Biochemist: What surface of the target does the binder cover?

Structural biologist: A patch of shikimate kinase from Pseudomonadota that combines acidic side chains, an arginine-rich loop and hydrophobic spots. Every structure and effect here is predicted, and no binding measurements are involved.

Biochemist: The target sequence is: METTLSQDRPGLVTALGRNPVLVGLPGAGKSSVGKRLAARLGVPFVDADTEIEKAAGMTIDEIFKMHGEPAFRDGEARVIARLVTGGPQVIATGGGAFMRADTREAIARDGIAIWLDASTDVLLSRIVRRTNRPLFHNVDPRQKLVDLRAVRDPVFAEAPIRVTSSAGPHDRVVNAIIRELKARVDGMPQGDAGETDCKASGMAEPQVADQA

The starting binder, a 72-residue minibinder, is: QDADRDDIRDFLDEDEDVDLSDVIDFMFLIRYLLLGDDEEDGGASAAERARRYAEWERLFREVMALYRARRQ

Here is the predicted structure of the unmutated complex.
């Protein structure tokens, strides 16, 4: 019963005691992976930007126009801090949210950040296919993406879990994330649940769960 | 211009799993591509950067309107 699909058992997120928070560059698949992960874990999926609009009572483009980007970033930090203490739920964040230190601290305290790390080629293929128009005339998207990664990847690396996102179906990435979360639950000291098992999965892996 | 709006419409149409955070990420990436490193590349003046930002804001508003229309 404990190992079967009983409603009486706490789910994996509840047992972990921390809400998964997906972070990563645009095009990494945070929403697609997040929805599938939430479904597999039996918890709601929450889009942080949708919650920002709900809290502000206006759309994000309106926030920018009326109050500017700093107001949006302040609201983003407050909303994410609230979401990580709620739950249980899986949270997808915008690519810039994790760049703010107080947001990283809130996630580290009450959630668990999962860096979806897609290669430059994968990100570029997803971006160029969707934006290959005159807007990017005289722009080198590859070089700009390389430059963006140079600034942001060191910060994303603060996330305790890193999984490689590939161009194919997201099932591999989701399975890798679930494996990492299970290993962390199995490594927690808890009465007689689970028994002998586990070691901390925090071997900081190069966890190449899906090989990207 | 209108070609850029058509590209955004195609983005929204091709991915039924598109959520608001995907749209916002896309818009910030566009802003980065248009404004981020232009001081070295094009020697863009303050006036040119202001023009590009205004174009980006207009596009942002249009993209958000399209996104909202699809969520009903």
């Amino acid at each position: 019963m404990e190992t079967t699909l009983s409603q009486d058992r706490p789910g994996l997120v509840t047992a972990l005691g921390r809400n998964p928070v997906l972070v990563g560059l645009p095009g990494a698949g945070k929403s697609s992976v997040g929805k599938r992960l939430a479904a597999r874990l039996g918890v709601p999926f929450v889009d942080a930007d949708t919650e920002i609009e709900k809290a502000a009572g206006m759309t994000i483009d309106e926030i920018f126009k009326m109050h500017g980007e700093p107001a949006f970033r302040d609201g983003e930090a407050r909303v994410i801090a609230r979401l990580v203490t709620g739950g249980p739920q899986v949270i997808a964040t915008g690519g810039g949210a994790f760049m703010r230190a107080d947001t990283r601290e809130a996630i580290a305290r009450d959630g668990i950040a999962i860096w979806l790390d897609a290669s430059t080629d994968v990100l570029l293929s997803r971006i160029v296919r969707r934006t290959n128009r005159p807007l990017f005339h005289n722009v080198d998207p590859r070089q700009k993406l390389v430059d963006l990664r140079a600034v942001r990847d060191p910060v994303f690396a603060e996330a305790p879990i890193r999984v490689t996102s590939s161009a194919g179906p997201h099932d591999r990435v989701v399975n890798a994330i679930i494996r990492e979360l299970k290993a962390r639950v199995d490594g927690m000291p808890q009465g007689d649940a689970g028994e002998t098992d586990c070691k901390a999965s925090g071997m900081a892996e190069p966890q190449v769960a899906d090989q990207a | 211009q209108d070609a850029d709006r058509d590209d955004i419409r195609d983005f929204l149409d091709e991915d039924e799993d598109v959520d608001l955070s995907d749209v916002i990420d896309f818009m910030f990436l566009i802003r980065y591509l248009l404004l981020g490193d232009d001081e070295e590349d094009g020697g863009a003046s303050a006036a040119e950067r202001a023009r590009r930002y205004a174009e980006w804001e207009r596009l942002f508003r249009e993209v958000m309107a399209l996104y909202r229309a699809r969520r009903q």

Each step mutates the parent sequence, meaning the best binder so far. Take F11W+I24R+L29G+L66E. F11 touches target R130, I24 target D49 and I60, and L29 target P26 and I127; L66 has no lasting contact. Would predicted binding remain the same?

Structural biologist: No, it would decrease greatly. W11 meets target R129, R24 only grazes D49, and G29 and E66 make no stable contact. The binder shifts and its S21 leaves target D47 and D49, so lost anchoring may be responsible.

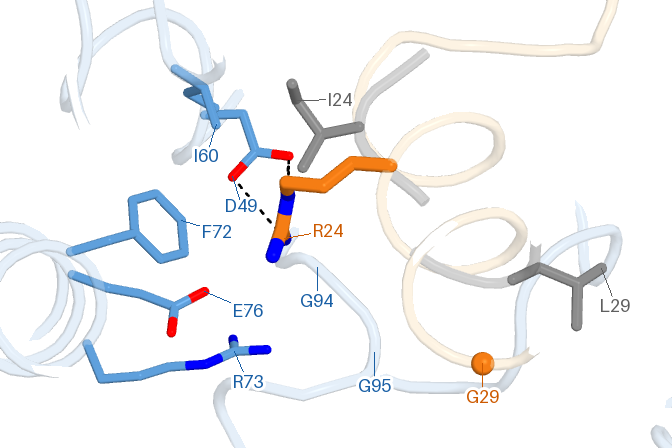
I24R and L29G near target D49, I60 and F72, with old side chains gray, new ones orange and target residues blue. Each close-up shows one of several predicted models, with close polar atoms joined by dashes; the description keeps to bonds found in a majority of the models.

Biochemist: Next is E14Q+L20E+D25H+F26Y. On the target, E14 pairs with R129, L20 contacts D47, D49 and E53, D25 bonds to K30 and the G95 backbone, and F26 touches T131. Would this variant be expected to bind less well?

Structural biologist: Yes, less well. The binder moves, with H25 hydrogen-bonding to target D49 and Y26 reaching I127. Two salt bridges disappear and E20 sits near target E53, so poorer charge matching is a plausible cause.

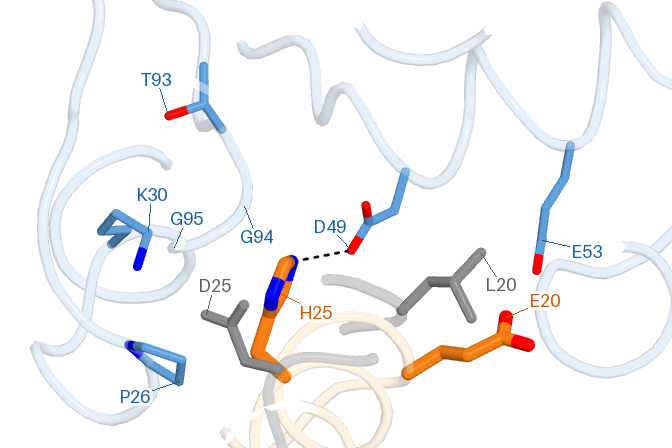
D25H and L20E with target K30, D49 and E53.

Biochemist: Tag the prediction for D17N+D25E+F28L+F60Y as better, worse or tie. D17's backbone bonds to target K35, and D25 pairs with target K30. F28 touches target F64, F72 and R73, and F60 target I60, D61 and F64.

Structural biologist: Much worse. No reliable complex emerges, so there are no new contacts to read. The longer glutamate might fit poorly where D25 sat, but that is conjecture.

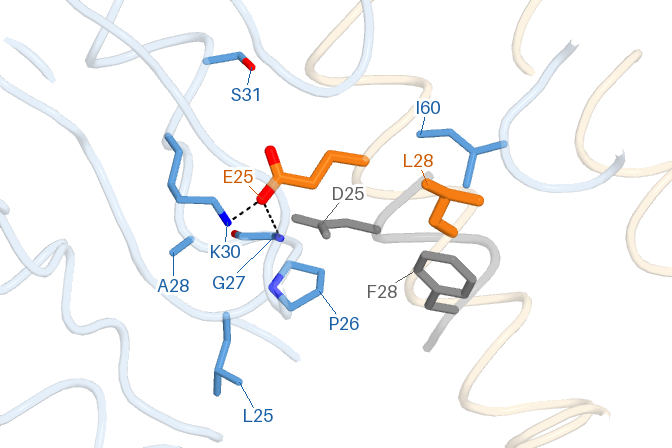
D25E and F28L with target P26, K30 and I60.

Biochemist: D17S+L29V+F60H alters the residues facing target K35, P26 and I127, and the I60 patch. Would modelled binding stay unchanged?

Structural biologist: No, it would fall sharply, and the binder's placement becomes uncertain. Histidine is smaller and more polar than phenylalanine, so it may cover that patch poorly.

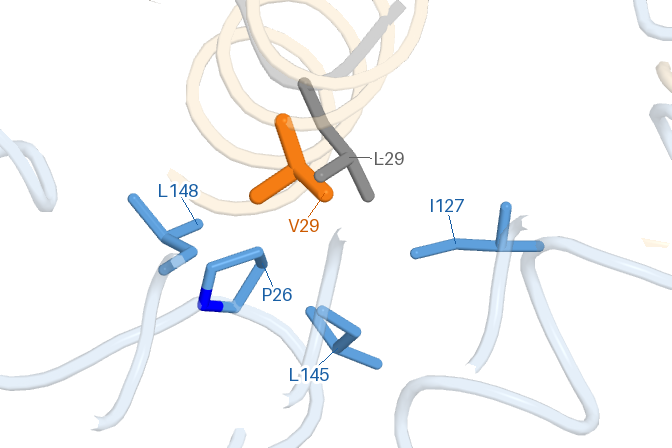
L29V with target P26, I127, L145 and L148.

Biochemist: Consider L20I+S21Y+I30V+R68K. L20 and S21 make backbone hydrogen bonds to target D47, I30 touches target F136, and R68 pairs with target D61. Is weaker binding predicted?

Structural biologist: Yes, far weaker, with no dependable binding geometry. Three mutations are conservative, which casts suspicion on the bulky tyrosine in serine's small space.

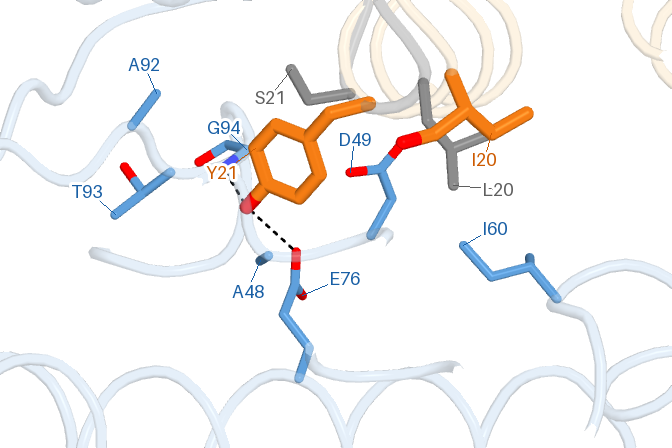
S21Y and L20I with target D49, I60 and T93.

Biochemist: How would you tag D19S+S21Y+F60Q? D19 bonds to target S31 and K35 but lies near the like-charged D47. S21 touches target D47 and D49, and F60 covers the I60 patch.

Structural biologist: Much worse in the prediction, again without a trustworthy placement. The recurrence of S21Y fits the crowding idea, although losing F60's ring could also matter.

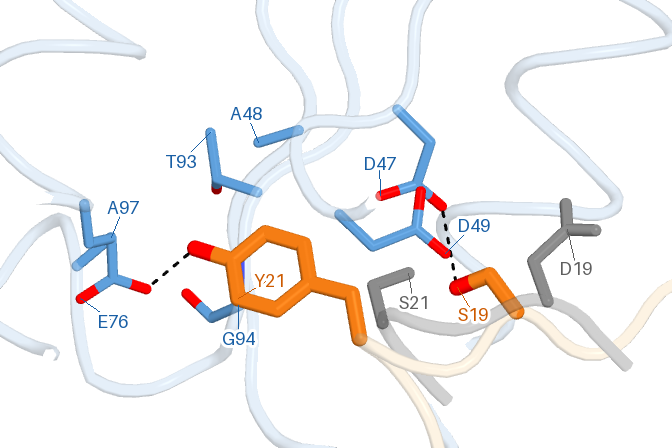
S21Y and D19S with target D47, D49 and T93.

Biochemist: In D22K+I24S+D37L+F60M, D22 starts out grazing target S31 and D37 has no stable partner. I24 and F60 both touch target I60. Would computed binding hold steady?

Structural biologist: No, it would decrease. K22 bridges to target D47 and D49, and S24 hydrogen-bonds to D49, while L37 and M60 only brush the target. The binder shifts, and its F11 and E14 lose target R130 and R129. The new salt bridges apparently cannot offset the losses.

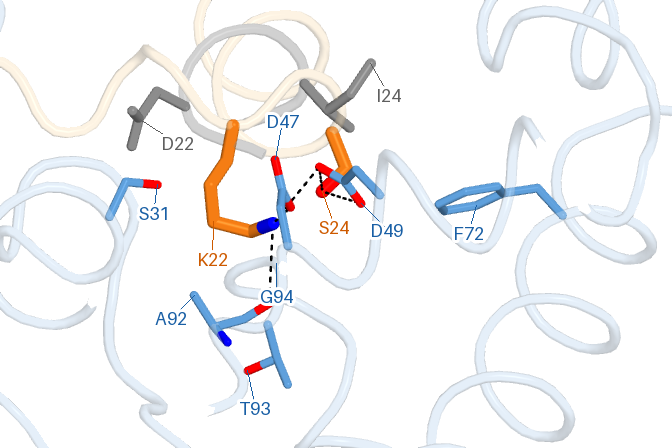
D22K and I24S with target D47, D49 and F72.

Biochemist: What about D4T+D17N+F28H+R61E? On the target, D4 bonds to the L135 backbone, D17 to K35, F28 rests against F64 and F72, and R61 is near the like-charged K65. Would it be expected to bind less well?

Structural biologist: Yes, much less well. E61 should in principle suit target K65, but the complex is too uncertain for contacts to explain the result.

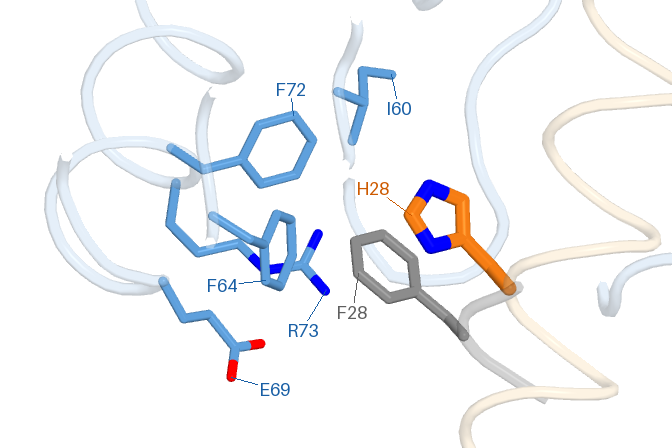
F28H with target F64, E69, F72 and R73.

Biochemist: Give L33R+D41A+M64L a predicted tag. L33 lies against target F136, V139 and K144, D41 has no lasting contact, and M64 touches target D61.

Structural biologist: Much worse, with no convincing arrangement of the two chains. Arginine probably suits a hydrophobic spot beside a lysine badly, though its effect is not isolated.

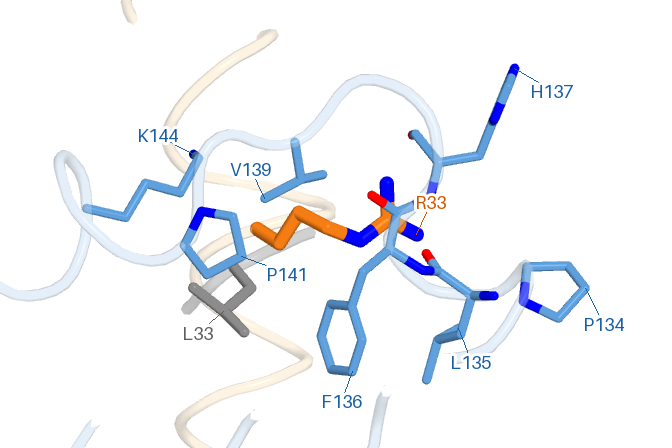
L33R, laid onto the parent's pose, with target F136, V139 and K144.

Biochemist: Now E14L+I24F+D41S+F60K. E14 pairs with target R129, I24 touches target D49 and I60, D41 has no partner, and F60 covers the I60 patch. Would predicted binding be unchanged?

Structural biologist: No, it would drop greatly. L14 loses the salt bridge, F24 keeps only target I60, and S41 stays out of contact. K60 pairs with target D61 but gives up the hydrophobic packing, probably a poor exchange.

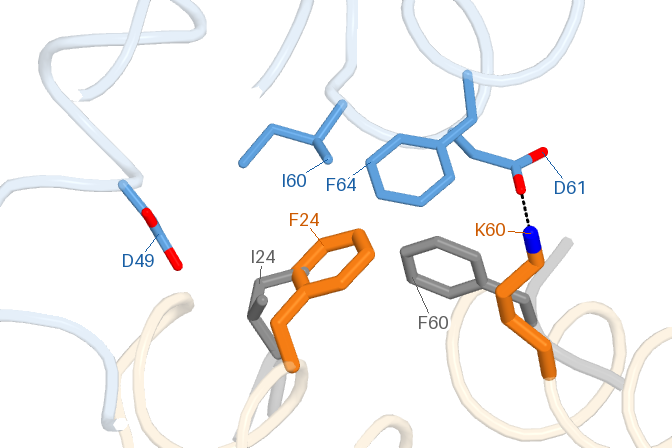
I24F and F60K with target D49, I60, D61 and F64.

Biochemist: Take S21T+I24R+M64F. S21 contacts target D47 and D49, I24 target D49 and I60, and M64 target D61. Would this variant be modelled as binding less well?

Structural biologist: No, better, and it becomes the parent sequence. T21 adds hydrogen bonds to target D47 and D49 and touches T93. R24 bridges to target D49 and E76 while lying against I60, F64 and F72. The binder's new F64 reaches target I60. Arginine seems to suit this mix of acids and hydrophobes, but I24R also appeared in the first step, so its companions evidently matter.

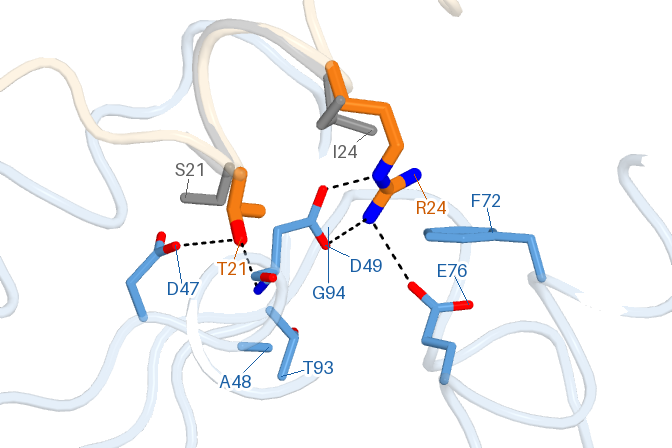
S21T and I24R with target D47, D49, E76 and T93.

Biochemist: Which tag fits D7A+R24T+L29V+A44L? D7 pairs with target R133, R24 with target D49 and E76, and L29 touches target P26 and I127. A44 has no stable contact.

Structural biologist: Worse, by prediction. V29 keeps leucine's partners, L44 gains none, and T24 hydrogen-bonds to target D49. The salt bridges from positions 7 and 24 vanish, which likely explains the decline.

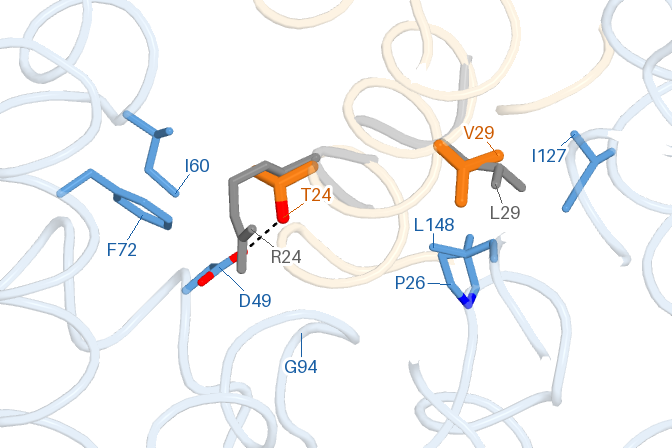
R24T and L29V with target P26, D49, I60 and I127.

Biochemist: Next, D7E+D19T+F28M+L29G. On the target, D7 pairs with R133, D19 pairs with K35 beside D47, F28 touches F64, E69 and R73, and L29 touches P26 and I127. Would computed binding remain the same?

Structural biologist: No, it would increase, making this the new parent sequence. E7 bridges to target R129 and R130, while binder D4 takes over R133. T19 gives up target K35 but hydrogen-bonds to S31 and D47, removing an acid-to-acid encounter. M28 and G29 hardly reach the target, so the polar changes are the likelier contributors.

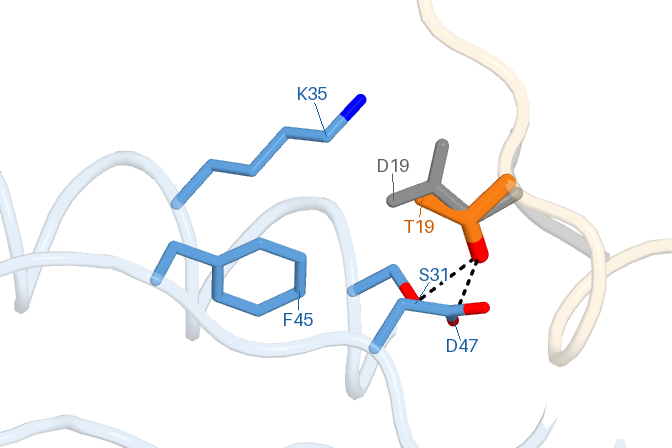
D19T with target S31, K35 and D47.

Biochemist: In E7G+D17E+L20F, E7 starts out paired with target R129 and R130, D17 bonds to target K35, and L20 touches target D49, E53 and I60. Is weaker binding expected?

Structural biologist: Yes, far weaker. E17 keeps its backbone bond, and F20 gains target D47 and T50 but loses I60. G7 forms no salt bridges, and binder D4 loses its bonds to target R133 and L135. Glycine may both remove a useful charge and loosen the first helix.

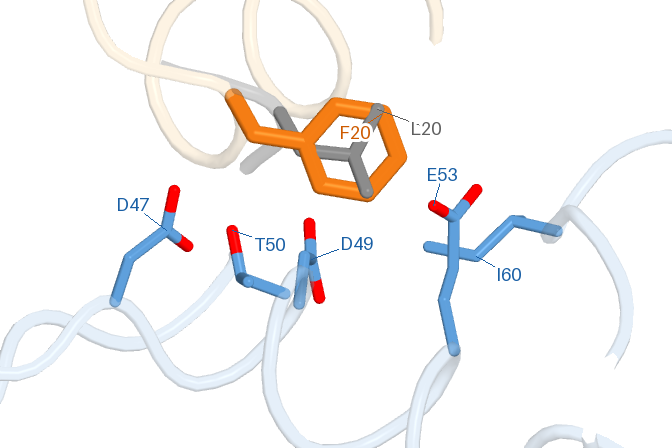
L20F with target D49, T50, E53 and I60.

Biochemist: Tag the prediction for A3Q+F11I+Y32E+E55Q. Those residues touch target P134, R129, L148 and L135, respectively.

Structural biologist: Worse. I11, E32 and Q55 keep their partners, and E32 even pairs with target R152. However, Q3 loses contact, binder D4 loses target R133, and binder F26 leaves target R129. A looser hold on that loop may outweigh the new bridge.

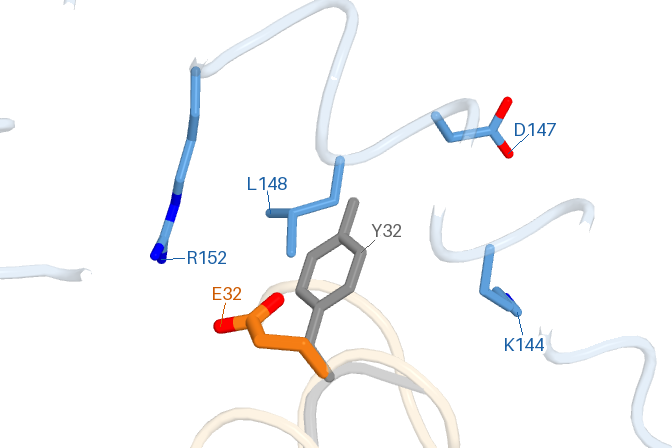
Y32E with target K144, L148 and R152.

Biochemist: Which design is best overall?

Structural biologist: The one carrying D7E+D19T+S21T+I24R+F28M+L29G+M64F. It has a confidently modelled interface and is predicted to bind far better than the start.

Its sequence is: QDADRDEIRDFLDEDEDVTLTDVRDFMMGIRYLLLGDDEEDGGASAAERARRYAEWERLFREVFALYRARRQ

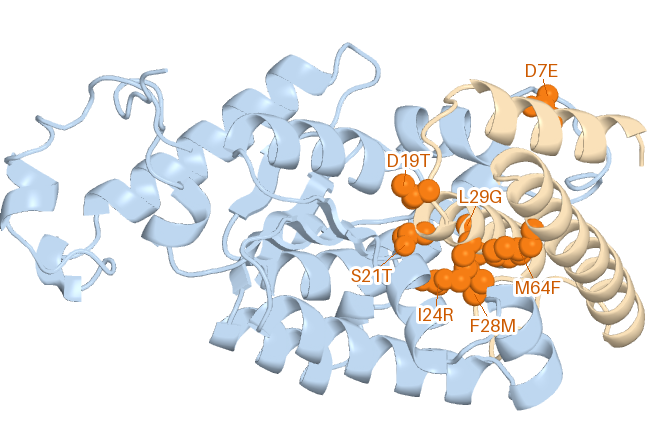
The final complex, with the target pale blue, the binder pale orange and side chains that differ from the start as orange spheres.

Biochemist: So what does this target want from a binder?

Structural biologist: Since mutations always came in groups, the preferences are inferences. The predictions favor acids at binder positions 4, 7 and 14 facing the target's arginine loop, and aspartate at 25 for target K30. They favor small hydroxyl-bearing residues at 19 and 21 beside target D47, and arginine at 24 reaching target D49 and E76. Binder L20, F60 and F64 supply hydrophobic cover around target I60 and F64, as I30, L33 and L34 do around target L135 and F136. Large side chains at 28 and 29 appear dispensable in this setting.

The predictions argue against bulk at binder position 21, an acid at 20, a positive charge at 33, replacing F60, or stripping the acids from the first helix. A new salt bridge appears to be a poor bargain when established contacts are lost with it.